Scientist: A lone tyrosine sits in a loop at the binding site of our target, a HEPN domain-containing protein from Verrucomicrobiota.

The target is: MGVELYPTVRAWLTRARNDLANAEFTAGHRSDLFDTVVYHCQQAAEKAMKSYLVSEGLAIPKTHDVGKLVELAAAKHAEFSRLQQIADAITPLATEFRYPADDEAPMPTAQQTHDALAAARRIYEFVLSVLPAETHPV

The starting minibinder is: HSFRERIREEIEDLEDELEDAESMLRRLRRLLEKAREAIRASGGDPGDRAYYEFLARVIRKLERRIRALRAEIRFLRSLL

A model of the two together, with the target as the first chain:
């Protein structure tokens, strides 16, 4: 990865870190907002994966499918395939809340929220582990 | 020609969104099938049923969005 990409990769990672931090804070303080928590978990994972794809010089895909982003990353770095199951599980969480008003979704349970946080954290931390320290958020 | 060019550009944008939505729908349907198998394997665990129902709701929302995209594309094409 060329150093000219470092600011862009850092920007994506910073946005992912902020979504994860928001999700973790809200989960610890507002059980009535678990739907918001799981939405931010999906967003954190999506942005972390997009930061990796940018680091490979790829165009940012127009997708919210974290499972697909993991498939694309695994073509470049095979160890990403270890994230496939949790990426698939986190993928639908934003769609439930991206398209408002067709029906009212039940609030996620505490277990569903915990699992989403764990998945988002694992994806974010794996992406950090494969990217240069210069791209990591401060 | 400017009007028609704008219509063609909008159609292209909608077709891109439709392709992504259709790809997502295929993935969610695979996940739904795995969720159904998990219910059978667990003997009807309430958590597995809740996850299945969650995926079913997401799929219905996405199917409605796909129908709306197709309808909008058909309408815009009729203006050309």
């Amino acid at each position: 990865m060329g150093v000219e990409l470092y600011p862009t990769v850092r920007a994506w990672l910073t946005r992912a870190r902020n979504d994860l931090a928001n999700a973790e804070f809200t989960a610890g303080h507002r059980s009535d907002l678990f739907d918001t928590v799981v939405y931010h978990c999906q967003q954190a994972a999506e942005k972390a994966m997009k930061s990796y794809l940018v680091s490979e010089g790829l165009a940012i895909p127009k997708t919210h499918d974290v499972g697909k982003l993991v498939e694309l990353a695994a073509a470049k770095h095979a160890e990403f395939s270890r994230l496939q199951q949790i990426a698939d599980a986190i993928t639908p969480l934003a769609t439930e809340f991206r398209y408002p008003a067709d029906d009212e979704a039940p609030m996620p349970t505490a277990q569903q929220t915990h699992d989403a946080l764990a998945a988002a954290r694992r994806i974010y931390e794996f992406v950090l582990s494969v990217l240069p320290a210069e791209t990591h958020p401060v | 020609h400017s009007f028609r060019e704008r219509i063609r550009e909008e159609i292209e944008d909608l077709e891109d969104e439709l392709e992504d939505a259709e790809s997502m729908l295929r993935r969610l349907r695979r996940l739904l099938e795995k969720a159904r198998e998990a219910i059978r394997a667990s003997g009807g665990d309430p958590g597995d049923r809740a996850y299945y129902e969650f995926l079913a709701r997401v799929i219905r929302k996405l199917e409605r969005r796909i129908r709306a995209l197709r309808a909008e594309i058909r309408f815009l094409r009729s203006l050309l």

Colleague: The structures are models, so every effect on binding is a prediction, not a measurement. Binder helix 1 runs past the target's Lys62 to Asp65 loop, and helix 2 reaches that tyrosine, Tyr99.

Scientist: What about Asp20Ser+Met24Ile in helix 1? Asp20 hydrogen-bonds to target Thr63, and Met24 rests against target His64, Asp65 and Thr91.

Colleague: This variant is predicted to bind much more tightly and becomes the working design. Both positions keep their partners, Ser20 adds a hydrogen bond to the target's His64 backbone, and binder Ser23 gains one to Asp65. Shorter side chains and less negative charge may let the helix settle closer, though neither mutation is isolated.

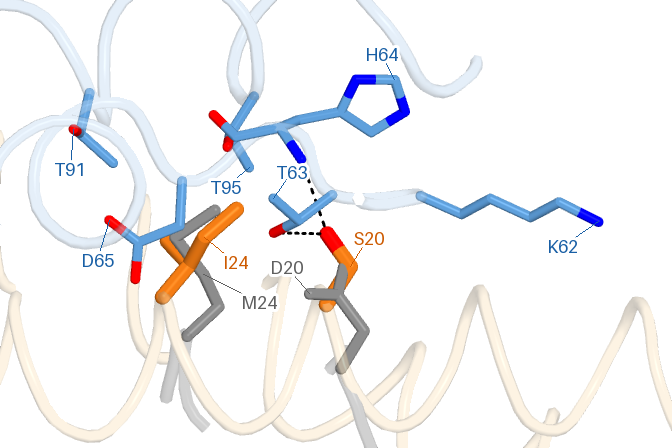
Asp20Ser+Met24Ile near target Thr63, His64, Asp65 and Thr91, with old side chains gray, new ones orange and target residues blue. Each close-up shows one of several predicted models, with close polar atoms joined by dashes; the text goes by what most predictions agree on, which may be fewer bonds.

Scientist: And Ile24Arg+Leu31Pro? Ile24 has those same partners, and Leu31 touches target Asp88.

Colleague: The pair is predicted to be very damaging. The binder moves, losing its bonds to target Lys62 and Thr63. Arginine probably fits poorly here, and proline may distort the helix.

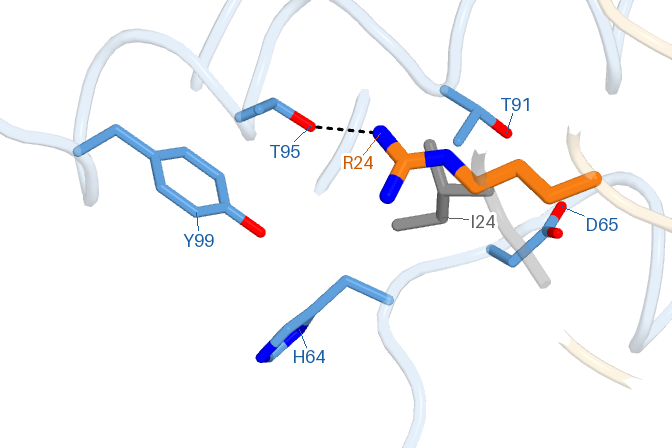
Ile24Arg near target His64, Asp65 and Thr91.

Scientist: Arg26Trp+Glu72Lys? Neither old residue consistently touches the target.

Colleague: Predicted binding is essentially unchanged. Trp26 only grazes target Glu71, and Lys72 finds no partner.

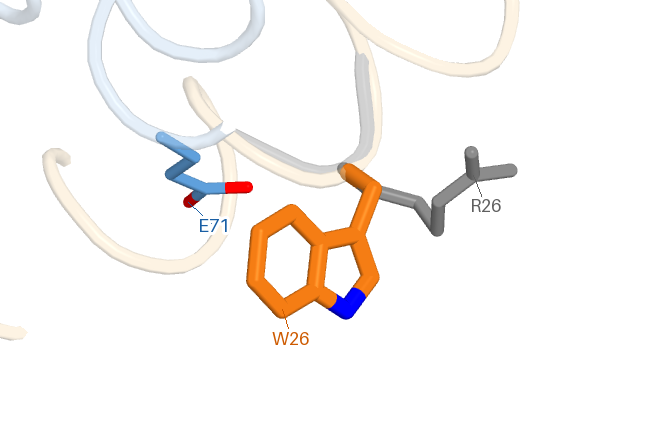
Arg26Trp beside target Glu71.

Scientist: In helix 2, Val58Tyr+Leu62Gln? Val58 sits against target Pro92, Thr95 and Glu96, and Leu62 against Thr95.

Colleague: That is predicted to bind far more weakly, with no reliable placement of the binder. Tyrosine may be too bulky, or glutamine too polar.

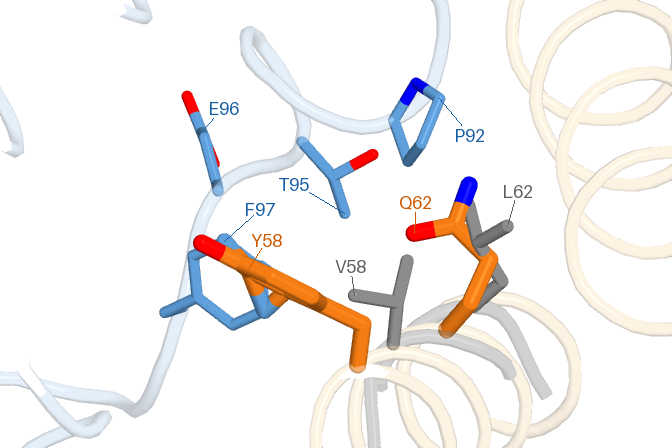
Val58Tyr+Leu62Gln with target Pro92, Thr95 and Glu96.

Scientist: Ser23Asn+Ile24Arg? Both old residues contact target Asp65, the serine through a hydrogen bond.

Colleague: Much weaker binding is predicted. Asn23 loses Asp65, Arg24 hardly meets the target, and the binder slides off Lys62 and Thr63. Both Arg24 variants move, suggesting that this spot suits a compact nonpolar residue despite the nearby acid.

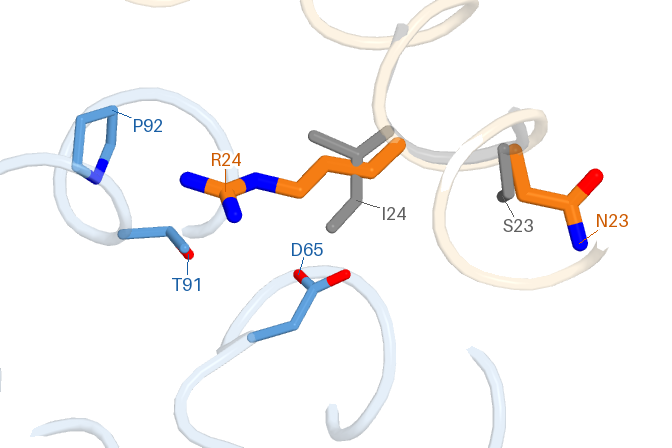
Ser23Asn+Ile24Arg near target Asp65, Thr91 and Pro92, with the old binder overlaid on the new pose.

Scientist: Arg57His+Lys61Asp? Both old residues form salt bridges with target Glu96.

Colleague: It is predicted to be highly damaging. Both bridges vanish, and Asp61 lies near target Glu96 and Asp103, where like charges probably repel.

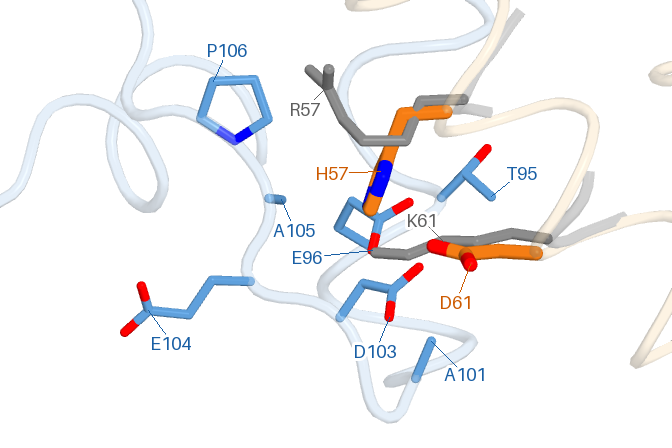
Arg57His+Lys61Asp near target Glu96, Ala101 and Asp103.

Scientist: Asp16Gln+Leu55Ile? Asp16 pairs with target Lys62, while Leu55 just brushes target Pro92.

Colleague: This one is predicted to bind much more weakly. Neither replacement holds a contact. The lost charge pair is a plausible cause, though isoleucine could also disturb helix 2.

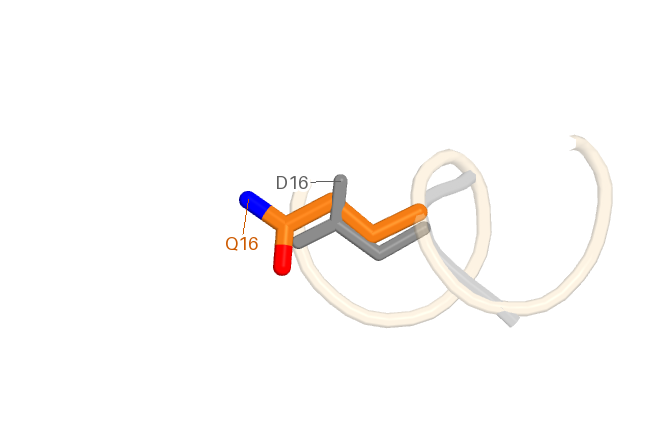
Asp16Gln, with the old binder overlaid on the new pose and no target residue close enough to draw.

Scientist: Ser20Gln+Arg65Phe? Ser20 bonds to target Thr63 and the His64 backbone, and Arg65 lies against target Tyr99.

Colleague: The prediction is far weaker binding. Phe65 keeps Tyr99 and Gln20 bonds to His64, but the Thr63 bond goes, as does binder Ser23's bond to Asp65. The longer glutamine may push the helix off the loop.

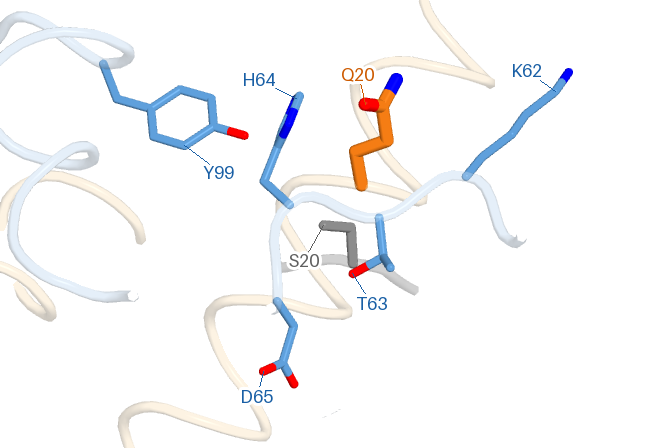
Ser20Gln near target Lys62, Thr63 and His64.

Scientist: Leu62Phe+Arg65Met, which touch target Thr95 and Tyr99 respectively?

Colleague: They are predicted to be severely damaging. Both contacts survive, but binder Val58 loses target Glu96 and Lys61 loses its bond to that residue's backbone. The phenyl ring may wedge helix 2 away.

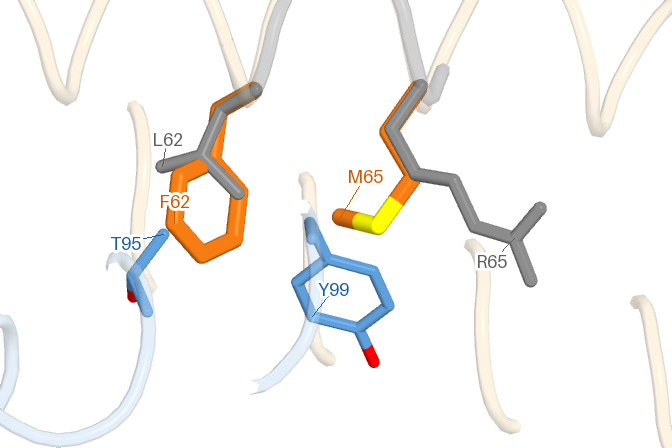
Leu62Phe+Arg65Met beside target Thr95 and Tyr99.

Scientist: Ile7Val+Ser42Thr, both in helix 1 and without target partners?

Colleague: Both are predicted to be tolerated, as conservative changes outside the interface often are.

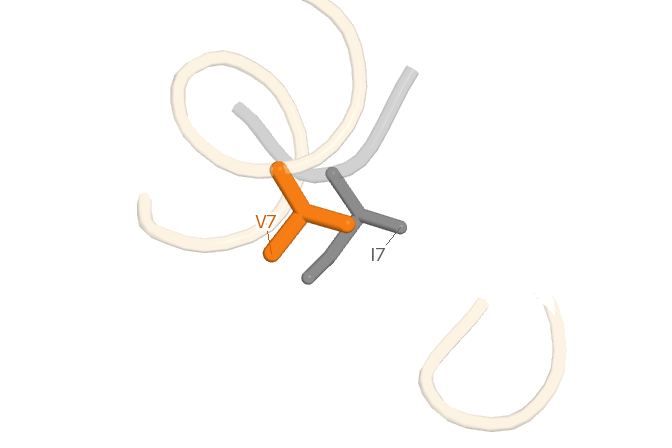
Ile7Val, with no target residue close enough to draw.

Scientist: Arg64Leu+Arg65Met? Arg64 forms salt bridges with target Asp102 and Asp103, and Arg65 meets Tyr99.

Colleague: Binding is predicted to stay about level. Met65 keeps Tyr99, while Leu64 loses the bridges, so they seem dispensable. This also points to Leu62Phe as the likelier problem earlier.

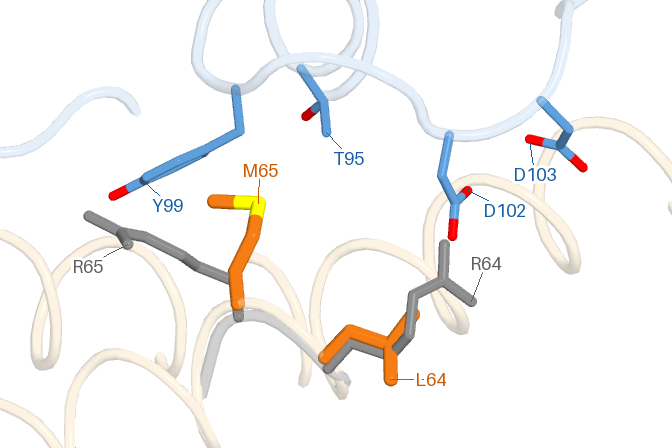
Arg64Leu+Arg65Met near target Tyr99, Asp102 and Asp103.

Scientist: Leu28Thr+Arg64Lys? Leu28 touches target Pro92, and Arg64 has those same bridges.

Colleague: This is predicted to be advantageous and becomes the working design. Thr28 only skims Pro92 and Lys64 has no lasting partner, but binder Arg27, Leu31 and Phe54 gain target Thr91, Pro92 and Leu93 respectively. Perhaps the smaller threonine lets its neighbors approach, though the credit can't be divided.

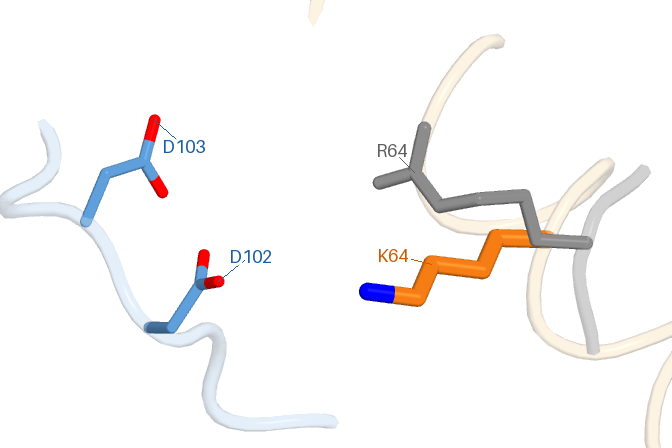
Arg64Lys near target Asp102 and Asp103.

Scientist: Leu14Ala+Arg74Ala, one in each helix, neither contacting the target?

Colleague: No real change is predicted. The alanines make no contacts either, and both probably suit their helices.

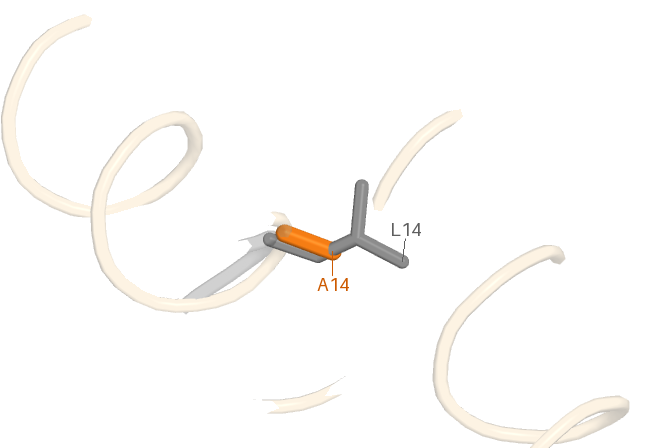
Leu14Ala, with no target residue close enough to draw.

Scientist: Leu31Phe+Arg65Glu? Leu31 now covers target Asp88, Ala89 and Pro92, and Arg65 still meets Tyr99.

Colleague: That variant is predicted to bind far more weakly. Phe31 keeps only Asp88, and Glu65 leaves Tyr99. The ring may fit badly, and glutamate brings negative charge toward an acidic loop.

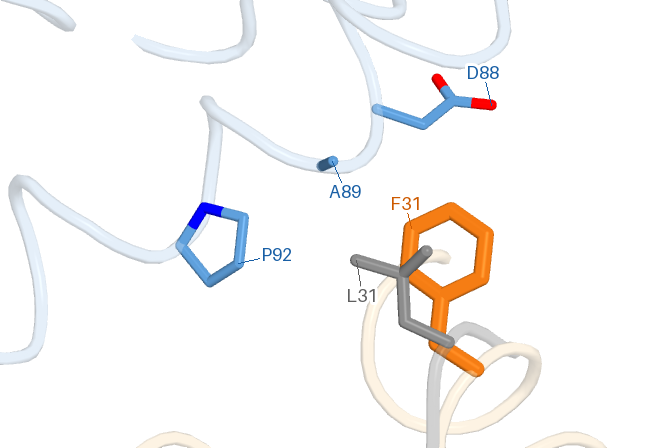
Leu31Phe beside target Asp88, Ala89 and Pro92.

Scientist: Lys34Gly+Phe54Met? Lys34 has no target partner, and Phe54 leans on target Leu93.

Colleague: It is predicted to bind more weakly. Met54 keeps Leu93, but binder Arg27 loses target Thr91, and Arg57 loses Asp103 and Ala105. Glycine may loosen helix 1.

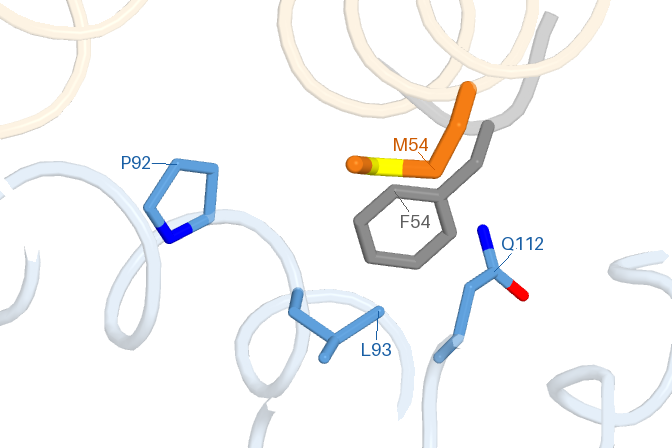
Lys34Gly+Phe54Met's position 54, near target Pro92, Leu93 and Gln112.

Scientist: And Phe54Met+Glu72Lys, changing that Leu93 contact alongside a partnerless glutamate?

Colleague: This pair is predicted to be tolerated. Met54 again reaches Leu93, so glycine probably explains the previous loss.

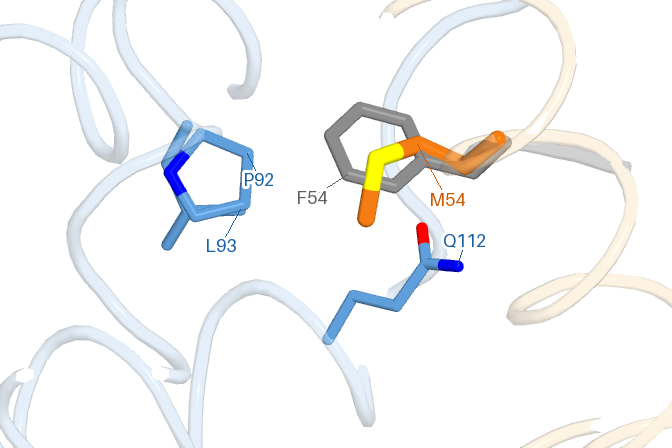
Phe54Met near target Pro92, Leu93 and Gln112.

Scientist: Ile24Lys+Arg27His? Ile24 nestles against target His64, Asp65 and Thr91, while Arg27 forms salt bridges with target Asp65, Glu71 and Asp88.

Colleague: Far weaker binding is predicted, and the binder has no dependable position. Lysine may misfit as arginine seems to, and the shorter, mostly neutral histidine is unlikely to span those acids.

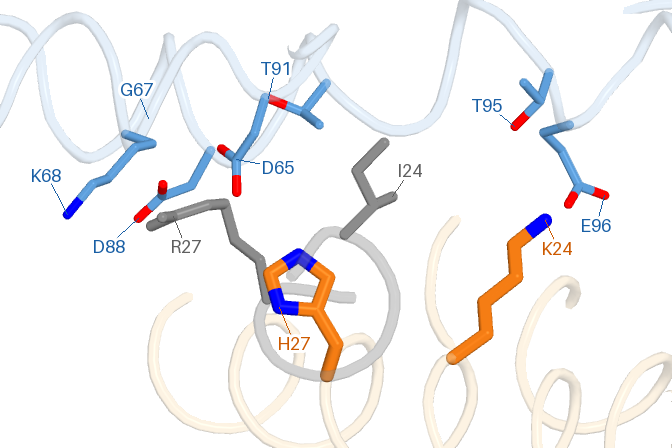
Ile24Lys+Arg27His near target Asp65, Asp88 and Thr91.

Scientist: Which design comes out best?

Colleague: The one carrying Asp20Ser+Met24Ile+Leu28Thr+Arg64Lys, predicted to bind much more tightly than the start, with a confidently modeled interface.

Its sequence is: HSFRERIREEIEDLEDELESAESILRRTRRLLEKAREAIRASGGDPGDRAYYEFLARVIRKLEKRIRALRAEIRFLRSLL

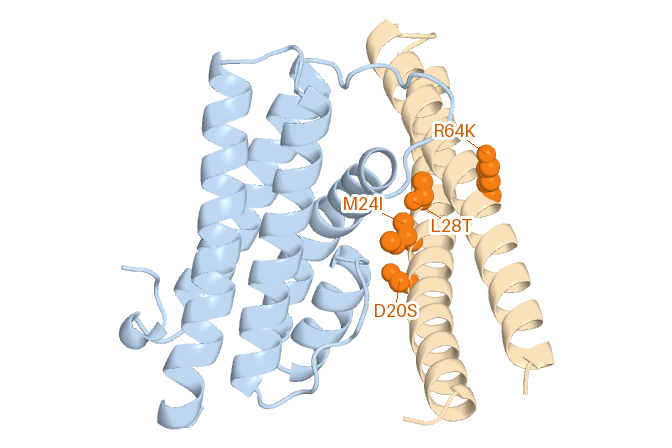
The final complex, with the target pale blue, the binder pale orange and side chains that differ from the start as orange spheres.

Scientist: So what does this target want?

Colleague: On binder helix 1, the predictions favor Asp16 opposite target Lys62, small hydrogen-bonding serines at 20 and 23 along the Thr63 to Asp65 loop, compact nonpolar Ile24, Arg27 among the acids, and Leu31 beside the smaller Thr28 near Pro92.

On helix 2, they favor positive Arg57 and Lys61 facing target Glu96, aliphatic Val58 and Leu62 against Thr95, phenylalanine or methionine at 54 against Leu93, and arginine or methionine at 65 against Tyr99.

Since the mutations come in pairs, individual blame is inferred. Still, the predictions argue against long charged residues at binder position 24, rings at 31, 58 or 62, acids at 61 or 65, and proline or glycine within helix 1.